Engineer: The target is a MmcQ/YjbR family DNA-binding protein from Bacteroidota.

Target sequence: MKKMNAGYLSIIREIMIGLPGVSEGICFGTAAFYVSKKLLVRMKEDSETLVVYTPDRDEWTVRDENVFFITDHYKNYPFVLVNLVKVKKSDLLLILTEAWRSRAGKKLLQKPLK

Starting minibinder: MSEEKFNEIVKYAKKFDLSEKAVKELIKLFKKGVSYADIKFLFQEPGGNEDDFEQFAKRVKELLN

Predicted structure:
């Protein structure tokens, strides 16, 4: 009985627009966000799971394994899956901002965040 | 862009459940200069292996050049 929910994408888009140099595209029919030609975030086709770049993947899964998890495909990649149904907005903002900070490059990192 | 080469890439990509739209999206990432490693990651999400990606990428590079 669960309906597709476009509300999560709107929240993610609003956060990502506030990060310098971020551009939006579509991959596999869903939204993806990039900075400095590097992938930050991709929405999964269920619209309730987000793929997020992180160099600190183990720290996120320990923080809340019901929200931050991986599957076999992701085990050798620096990406973590995020359960958008359960994630706190503060954690979502943090993981997305940290993803941007880790991939943005020096010029963009010197710009103030909105 | 050569329509014949593009159609060959689409036919090849169907082996990995990549639609024509998905192929166009991946080609756009190559054109934008998105990290090869990140494009490879995205390609392999449906289940394609590394050799399949290398052949896909070779065909895309030939199309773009």
């Amino acid at each position: 009985m669960k309906k597709m929910n476009a509300g999560y994408l709107s929240i993610i888009r609003e956060i990502m627009i506030g990060l310098p140099g971020v551009s939006e595209g579509i991959c596999f029919g869903t939204a993806a966000f990039y900075v400095s030609k590097k992938l930050l975030v991709r929405m999964k086709e269920d619209s309730e799971t987000l793929v997020v770049y992180t160099p600190d993947r183990d720290e996120w899964t320990v923080r809340d394994e019901n929200v931050f998890f991986i599957t076999d495909h992701y085990k050798n990649y620096p990406f973590v899956l995020v359960n958008l149904v359960k994630v706190k907005k503060s954690d979502l903002l943090l993981i997305l901002t940290e993803a941007w900070r880790s991939r943005a490059g020096k010029k963009l990192l010197q710009k103030p965040l909105k | 862009m050569s329509e014949e080469k593009f159609n060959e890439i689409v036919k090849y990509a169907k082996k990995f459940d990549l639609s024509e739209k998905a192929v166009k999206e991946l080609i756009k990432l190559f054109k934008k200069g998105v990290s090869y490693a990140d494009i490879k990651f995205l390609f392999q999400e449906p289940g394609g292996n590394e050799d399949d990606f290398e052949q896909f990428a070779k065909r895309v590079k030939e199309l773009l050049n």

Analyst: All structures and binding effects here come from computation rather than measurement.

Engineer: What do the binder mutations F41Y, F43Y and E45D do?

Analyst: F41 nestles among target L39, V51, Y74, Y77 and F79, while F43 has no regular partner. Binder E45 pairs with target R42, touches H73 and hydrogen-bonds to Y74. By the model, this variant is far less likely to bind. No reliable pose emerges; a hydroxyl in a hydrophobic pocket or a shorter acid could be responsible.

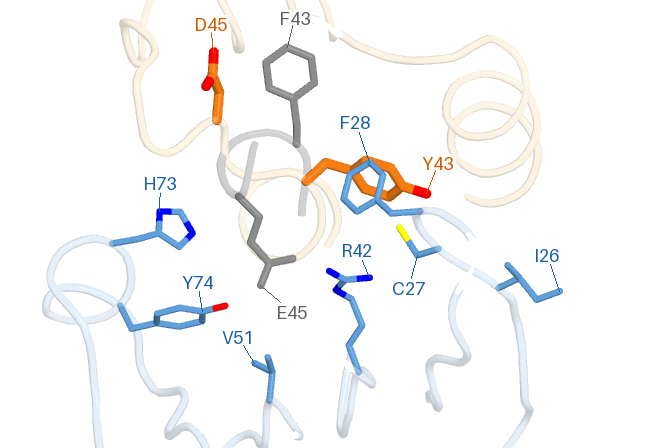
E45D and F43Y laid onto the earlier pose, with old side chains gray, new ones orange, and target residues including R42, H73 and Y74 blue. These views use one predicted model apiece and draw its polar contacts as dashes; the discussion ignores those that don't recur across predictions.

Engineer: What about E25A, D38E and F41V?

Analyst: E25 hydrogen-bonds to the target backbone at F28 and G29. D38 does so at target L39 and pairs with R103, while F41 fills the pocket. A much weaker binder is expected. Its placement is uncertain, but alanine cannot make those side-chain bonds, and valine probably underfills the pocket.

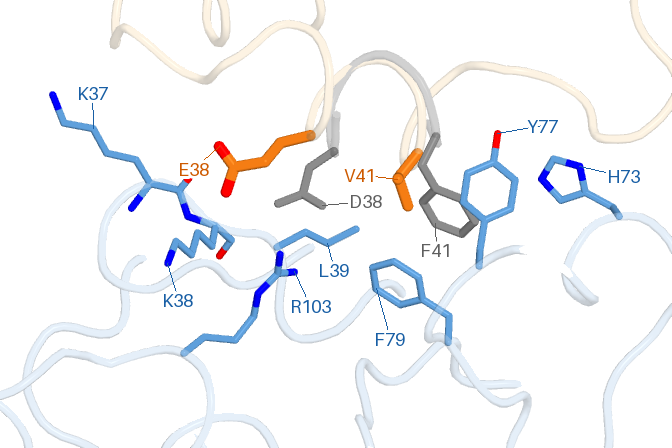
F41V and D38E on the earlier pose, with target L39, Y77, F79 and R103.

Engineer: And L29H with Q44M?

Analyst: L29 rests against target Y34, and Q44 hydrogen-bonds to target Y77. The model makes this pair far less likely to bind, so the starting design remains the reference. There is no trustworthy pose, and thus no contacts to explain why.

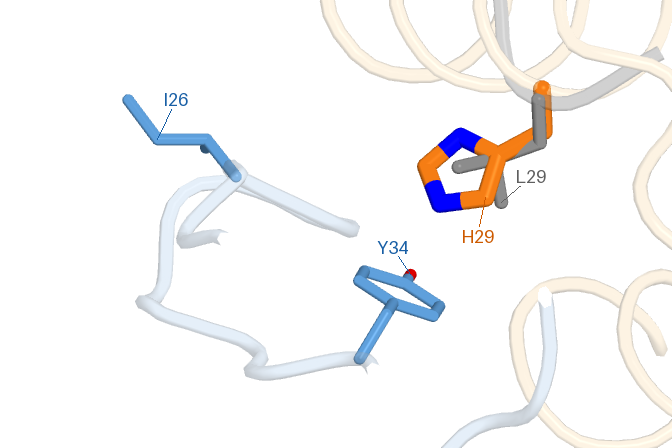
L29H on the earlier pose, beside target I26 and Y34.

Engineer: How do A22K, V34I and P46A fare?

Analyst: A22 and P46 both touch target F28, and V34 touches target Y34. This is expected to be a stronger binder and becomes the reference. K22 and A46 stay on F28, while I34 also reaches target K37. Binder K32 gains a backbone hydrogen bond to K37, and Q44 now meets target H73. Fuller packing may help, though no single mutation can take the credit.

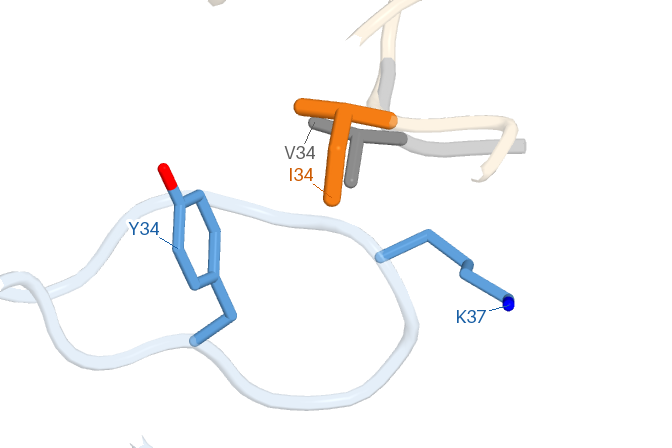
V34I with target Y34 and K37.

Engineer: From there, what about K21F, Q44M and R59K?

Analyst: K21 and R59 have no lasting target contacts. Q44 touches target H73 and Y77, hydrogen-bonding to the latter. The design is more likely to bind, by the model, and all three mutations carry forward. F21 joins the cluster around target F28, M44 lies against Y77 without the hydrogen bond, and K59 remains unengaged. Extra nonpolar contact with the target's aromatic rings plausibly helps.

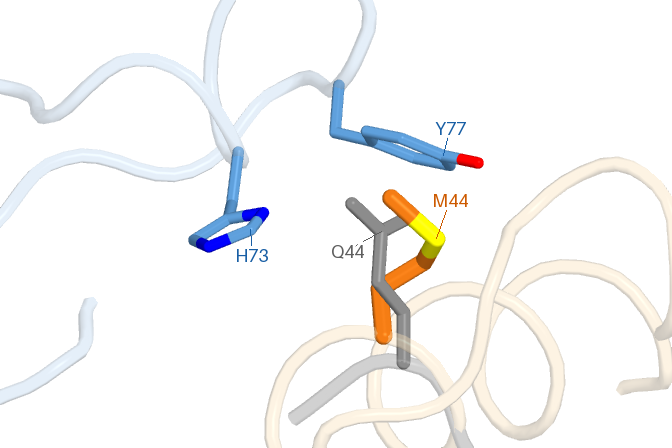
Q44M with target H73 and Y77.

Engineer: The next step combines L29R, M44Q and E45D.

Analyst: In this reference, L29 touches target C27 and M44 touches target Y77. Binder E45 pairs with target R42 and K44, and both hydrogen-bonds to and lies against Y74. The prediction is a far weaker binder. R29 adds a bond to the target's I26 backbone, and Q44 bonds to H73 and Y77. D45 keeps its polar partners but loses the Y74 packing, and binder E50 loses its bond to Y77. New hydrogen bonds apparently do not guarantee a better fit.

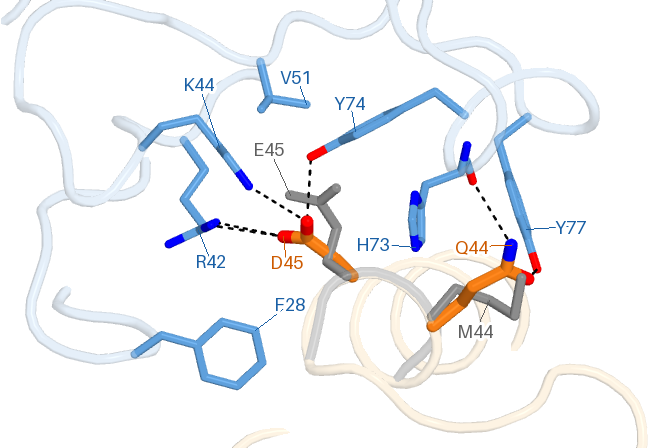
E45D and M44Q with target R42, K44, H73, Y74 and Y77.

Engineer: What happens with K22R, A46R and E50D?

Analyst: K22 and A46 touch target F28, K22 also pairs with the target's E45, and E50 hydrogen-bonds to target Y77. Binding becomes much less likely, by the model. R22 keeps both partners, but R46 and D50 disengage. Binder M44 also loses Y77, and binder E45 loses target K44. Arginine may be too bulky at position 46, and aspartate too short at 50.

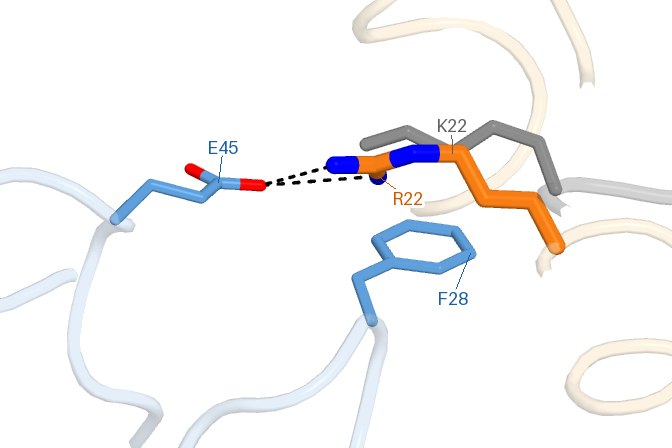
K22R with target F28 and E45.

Engineer: And I34L, S35Q and F41S?

Analyst: I34 touches target Y34 and K37, S35 bonds backbone to backbone with K37, and F41 occupies the pocket. This variant is expected to be a much weaker binder. L34 and Q35 add contact with target K38, but S41 retains only Y77. Binder L42 trades target L39 for R42, and E50 loses its Y77 bond. Emptying the hydrophobic pocket is the likeliest cause.

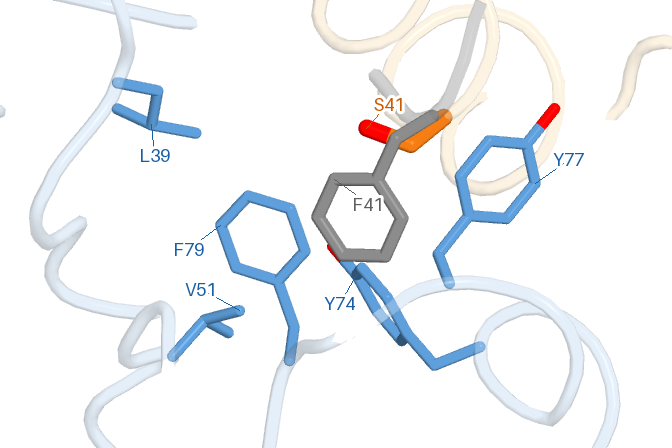
F41S with target L39, V51, Y74, Y77 and F79.

Engineer: How about F41I, E45D and A46Y?

Analyst: F41 sits in the pocket, binder E45 holds target R42, K44 and Y74, and A46 meets target F28. By the model, the result is far less likely to bind, with no dependable pose. Isoleucine is hydrophobic but may not replace a flat ring, and tyrosine may crowd alanine's spot.

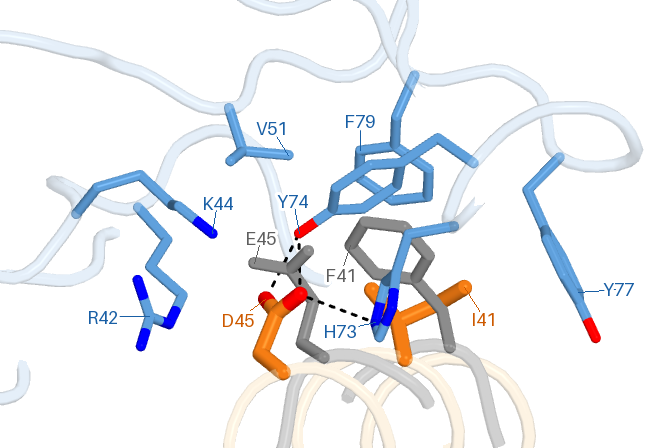
E45D and F41I with target R42, K44, Y74, Y77 and F79.

Engineer: What if F41Y comes with E45P?

Analyst: These replace the same pocket ring and the acid facing target R42 and K44. A far weaker binder is predicted, and its position is unresolved. Proline removes the charge and tends to disrupt helices, so the tyrosine's share of the loss is unclear.

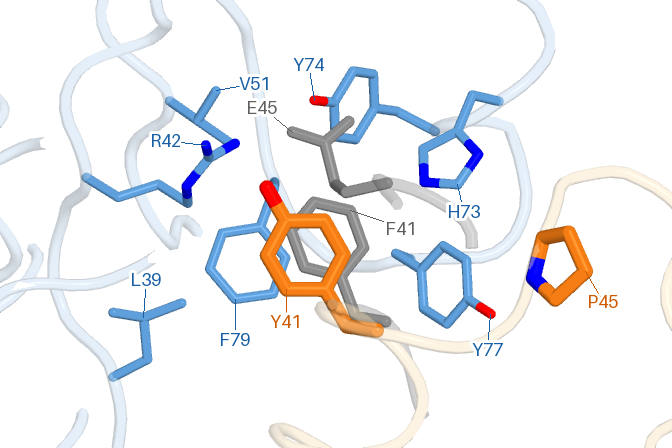
F41Y and E45P with target L39, R42, Y74 and F79.

Engineer: What do G33V, D38A and E45Q give?

Analyst: G33 only grazes target K37. D38 holds target L39 and R103, and binder E45 holds target R42, K44 and Y74. The model finds this design much less likely to bind and cannot place it reliably. Neutralizing both acids would remove their salt bridges, a plausible cost against this basic surface.

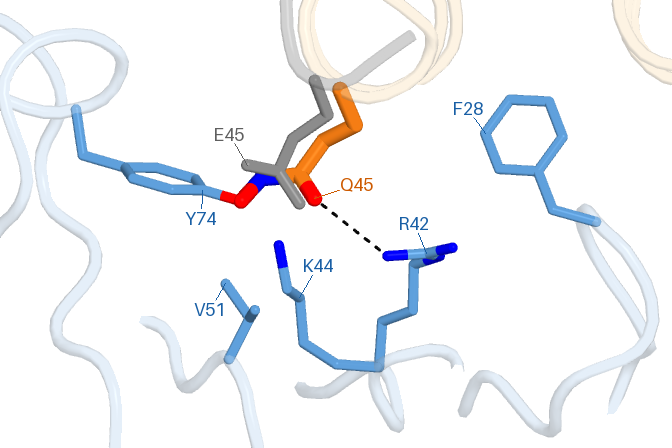
E45Q with target R42, K44 and Y74.

Engineer: And L26R, E45D and E50P?

Analyst: L26 leans on target F28, binder E45 bridges target R42 and K44, and E50 bonds to target Y77. Together they are expected to make a far weaker binder. No clear pose results. A charge in the nonpolar cluster around F28 could hurt, as could the shortened acid.

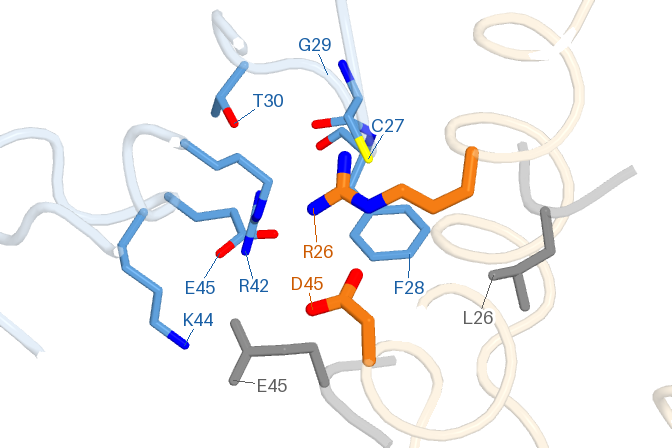
E45D and L26R on the earlier pose, with target F28, R42 and K44.

Engineer: How does the step with I34L, K40R and A46E go?

Analyst: I34 contacts target Y34 and K37, K40 brushes target Y77, and A46 touches target F28. It is less likely to bind, by the model, so the reference stands. L34 exchanges K37 for target K38, and R40 still only brushes Y77. E46 keeps F28 and pairs with target R42, but lies near the target's E45, where repulsion may offset that gain.

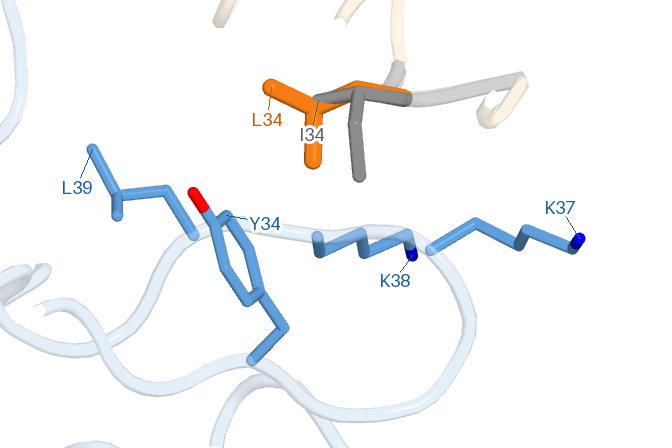
I34L with target Y34, K37, K38 and L39.

Engineer: What about L29H with E50P?

Analyst: L29 touches target C27, and E50 hydrogen-bonds to target Y77. A stronger binder is expected, and this becomes the reference. H29 keeps C27 and adds both packing and a hydrogen bond with target Y34, while P50 hardly reaches Y77. The histidine's gains may outweigh the lost bond. L29H and Q44M fared badly together on the starting design, yet both are now retained, suggesting that the surrounding sequence matters.

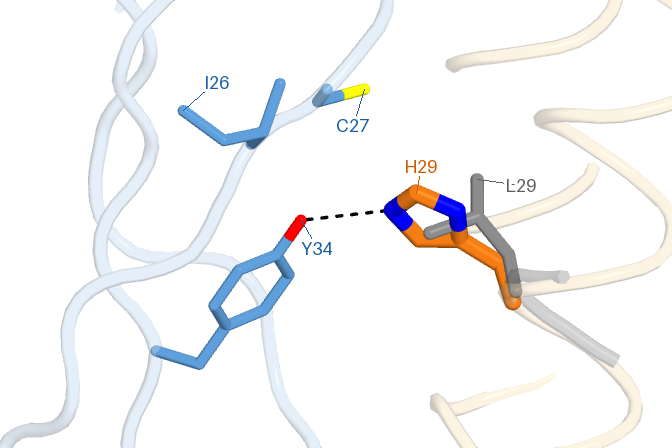
L29H with target I26, C27 and Y34.

Engineer: On that design, what do K22R, E25I and L42A do?

Analyst: All three old residues touch target F28. E25 also bonds to its backbone, and L42 reaches target C27 and L39. The variant is far less likely to bind, by the model, and lacks a convincing pose. Isoleucine cannot supply that hydrogen bond, and alanine probably leaves a gap.

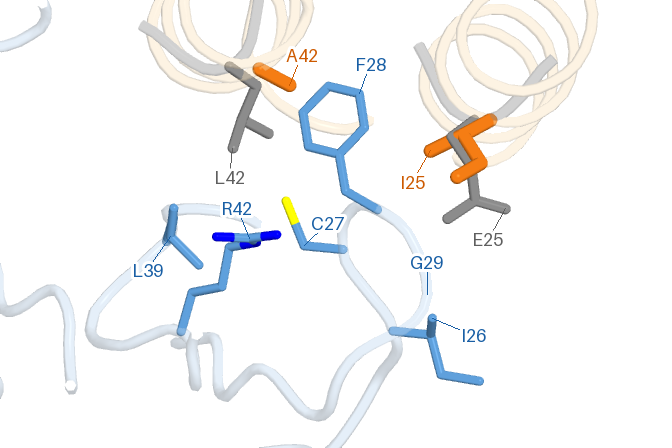
E25I and L42A with target C27, F28, G29 and L39.

Engineer: And H29L, I34A and E45Q?

Analyst: H29 meets target C27 and Y34, I34 meets target Y34 and K37, and binder E45 holds target R42, K44 and Y74. This should be a much weaker binder, according to the prediction. Its geometry is uncertain, but thinner contact with Y34 and the lost charge could both contribute.

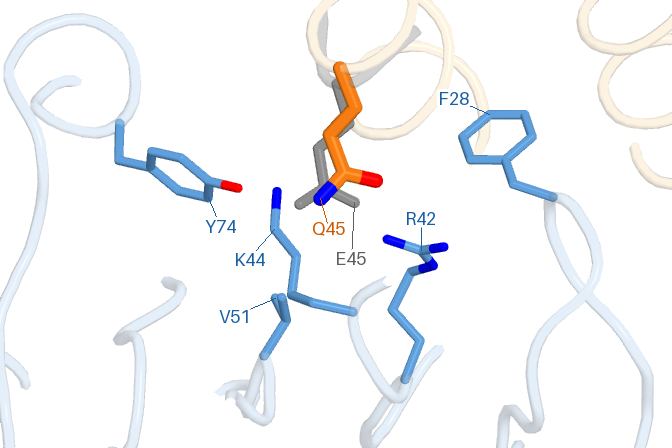
E45Q on the earlier pose, with target R42, K44 and Y74.

Engineer: What comes of E20K and E25S?

Analyst: E20 has no consistent partner, while E25 lies against target F28 and bonds to its backbone. The model rates the variant much less likely to bind. Neither new residue engages the target, binder K32 loses its bond to target K37, and binder E45 loses target K44. Serine seems too short to hold the F28 loop, although the charge reversal at position 20 may also matter.

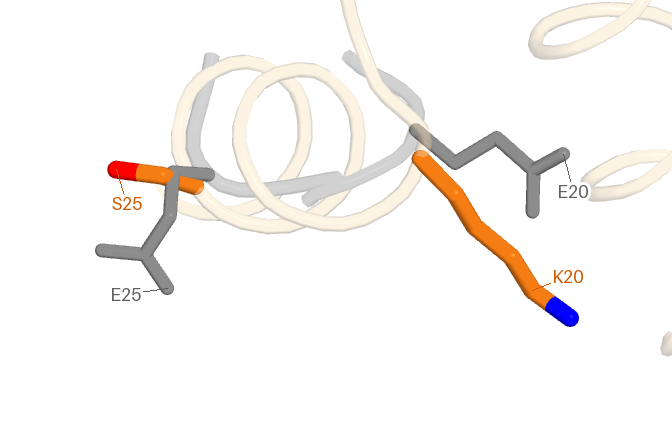
E25S and E20K, with the old binder laid onto the new pose and no target residue close enough to draw.

Engineer: Which design comes out best overall?

Analyst: The reference carrying K21F, A22K, L29H, V34I, Q44M, P46A, E50P and R59K. It is expected to be a far stronger binder than the start, and its interface is predicted with confidence.

Final sequence: MSEEKFNEIVKYAKKFDLSEFKVKELIKHFKKGISYADIKFLFMEAGGNPDDFEQFAKKVKELLN

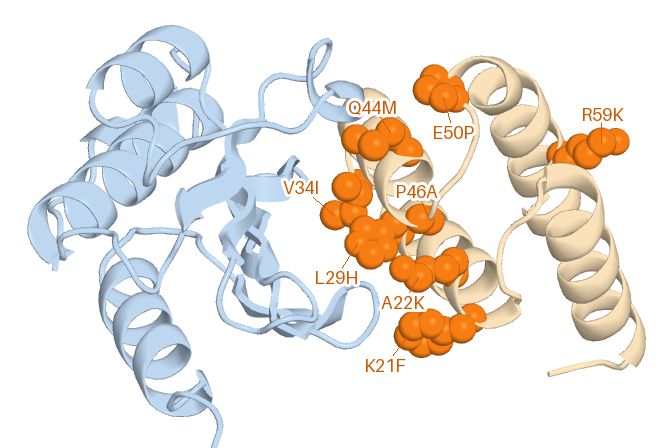
The final complex, with the target pale blue, the binder pale orange, and side chains that differ from the start as orange spheres.

Engineer: So what does this target want from a binder?

Analyst: The predictions favor phenylalanine at binder position 41, in the pocket of target L39, V51, Y74, Y77 and F79, supported by binder L42 and M44. Two binder acids flank it: D38 for target R103 and the L39 backbone, and E45 for target R42, K44 and Y74.

They also favor surrounding target F28 with binder F21, K22, L26 and a small A46, while E25 bonds to its backbone. Binder H29 and I34 cover target Y34, and binder K32 and S35 hold target K37 through backbone hydrogen bonds.

Since mutations always come in groups here, the cautions are inferences. Every variant that changes binder E25, D38, F41 or E45 is predicted to be far weaker, even with conservative replacements. Shrinking L42, putting a charge at position 26, and placing a large or charged residue at 46 also look best avoided.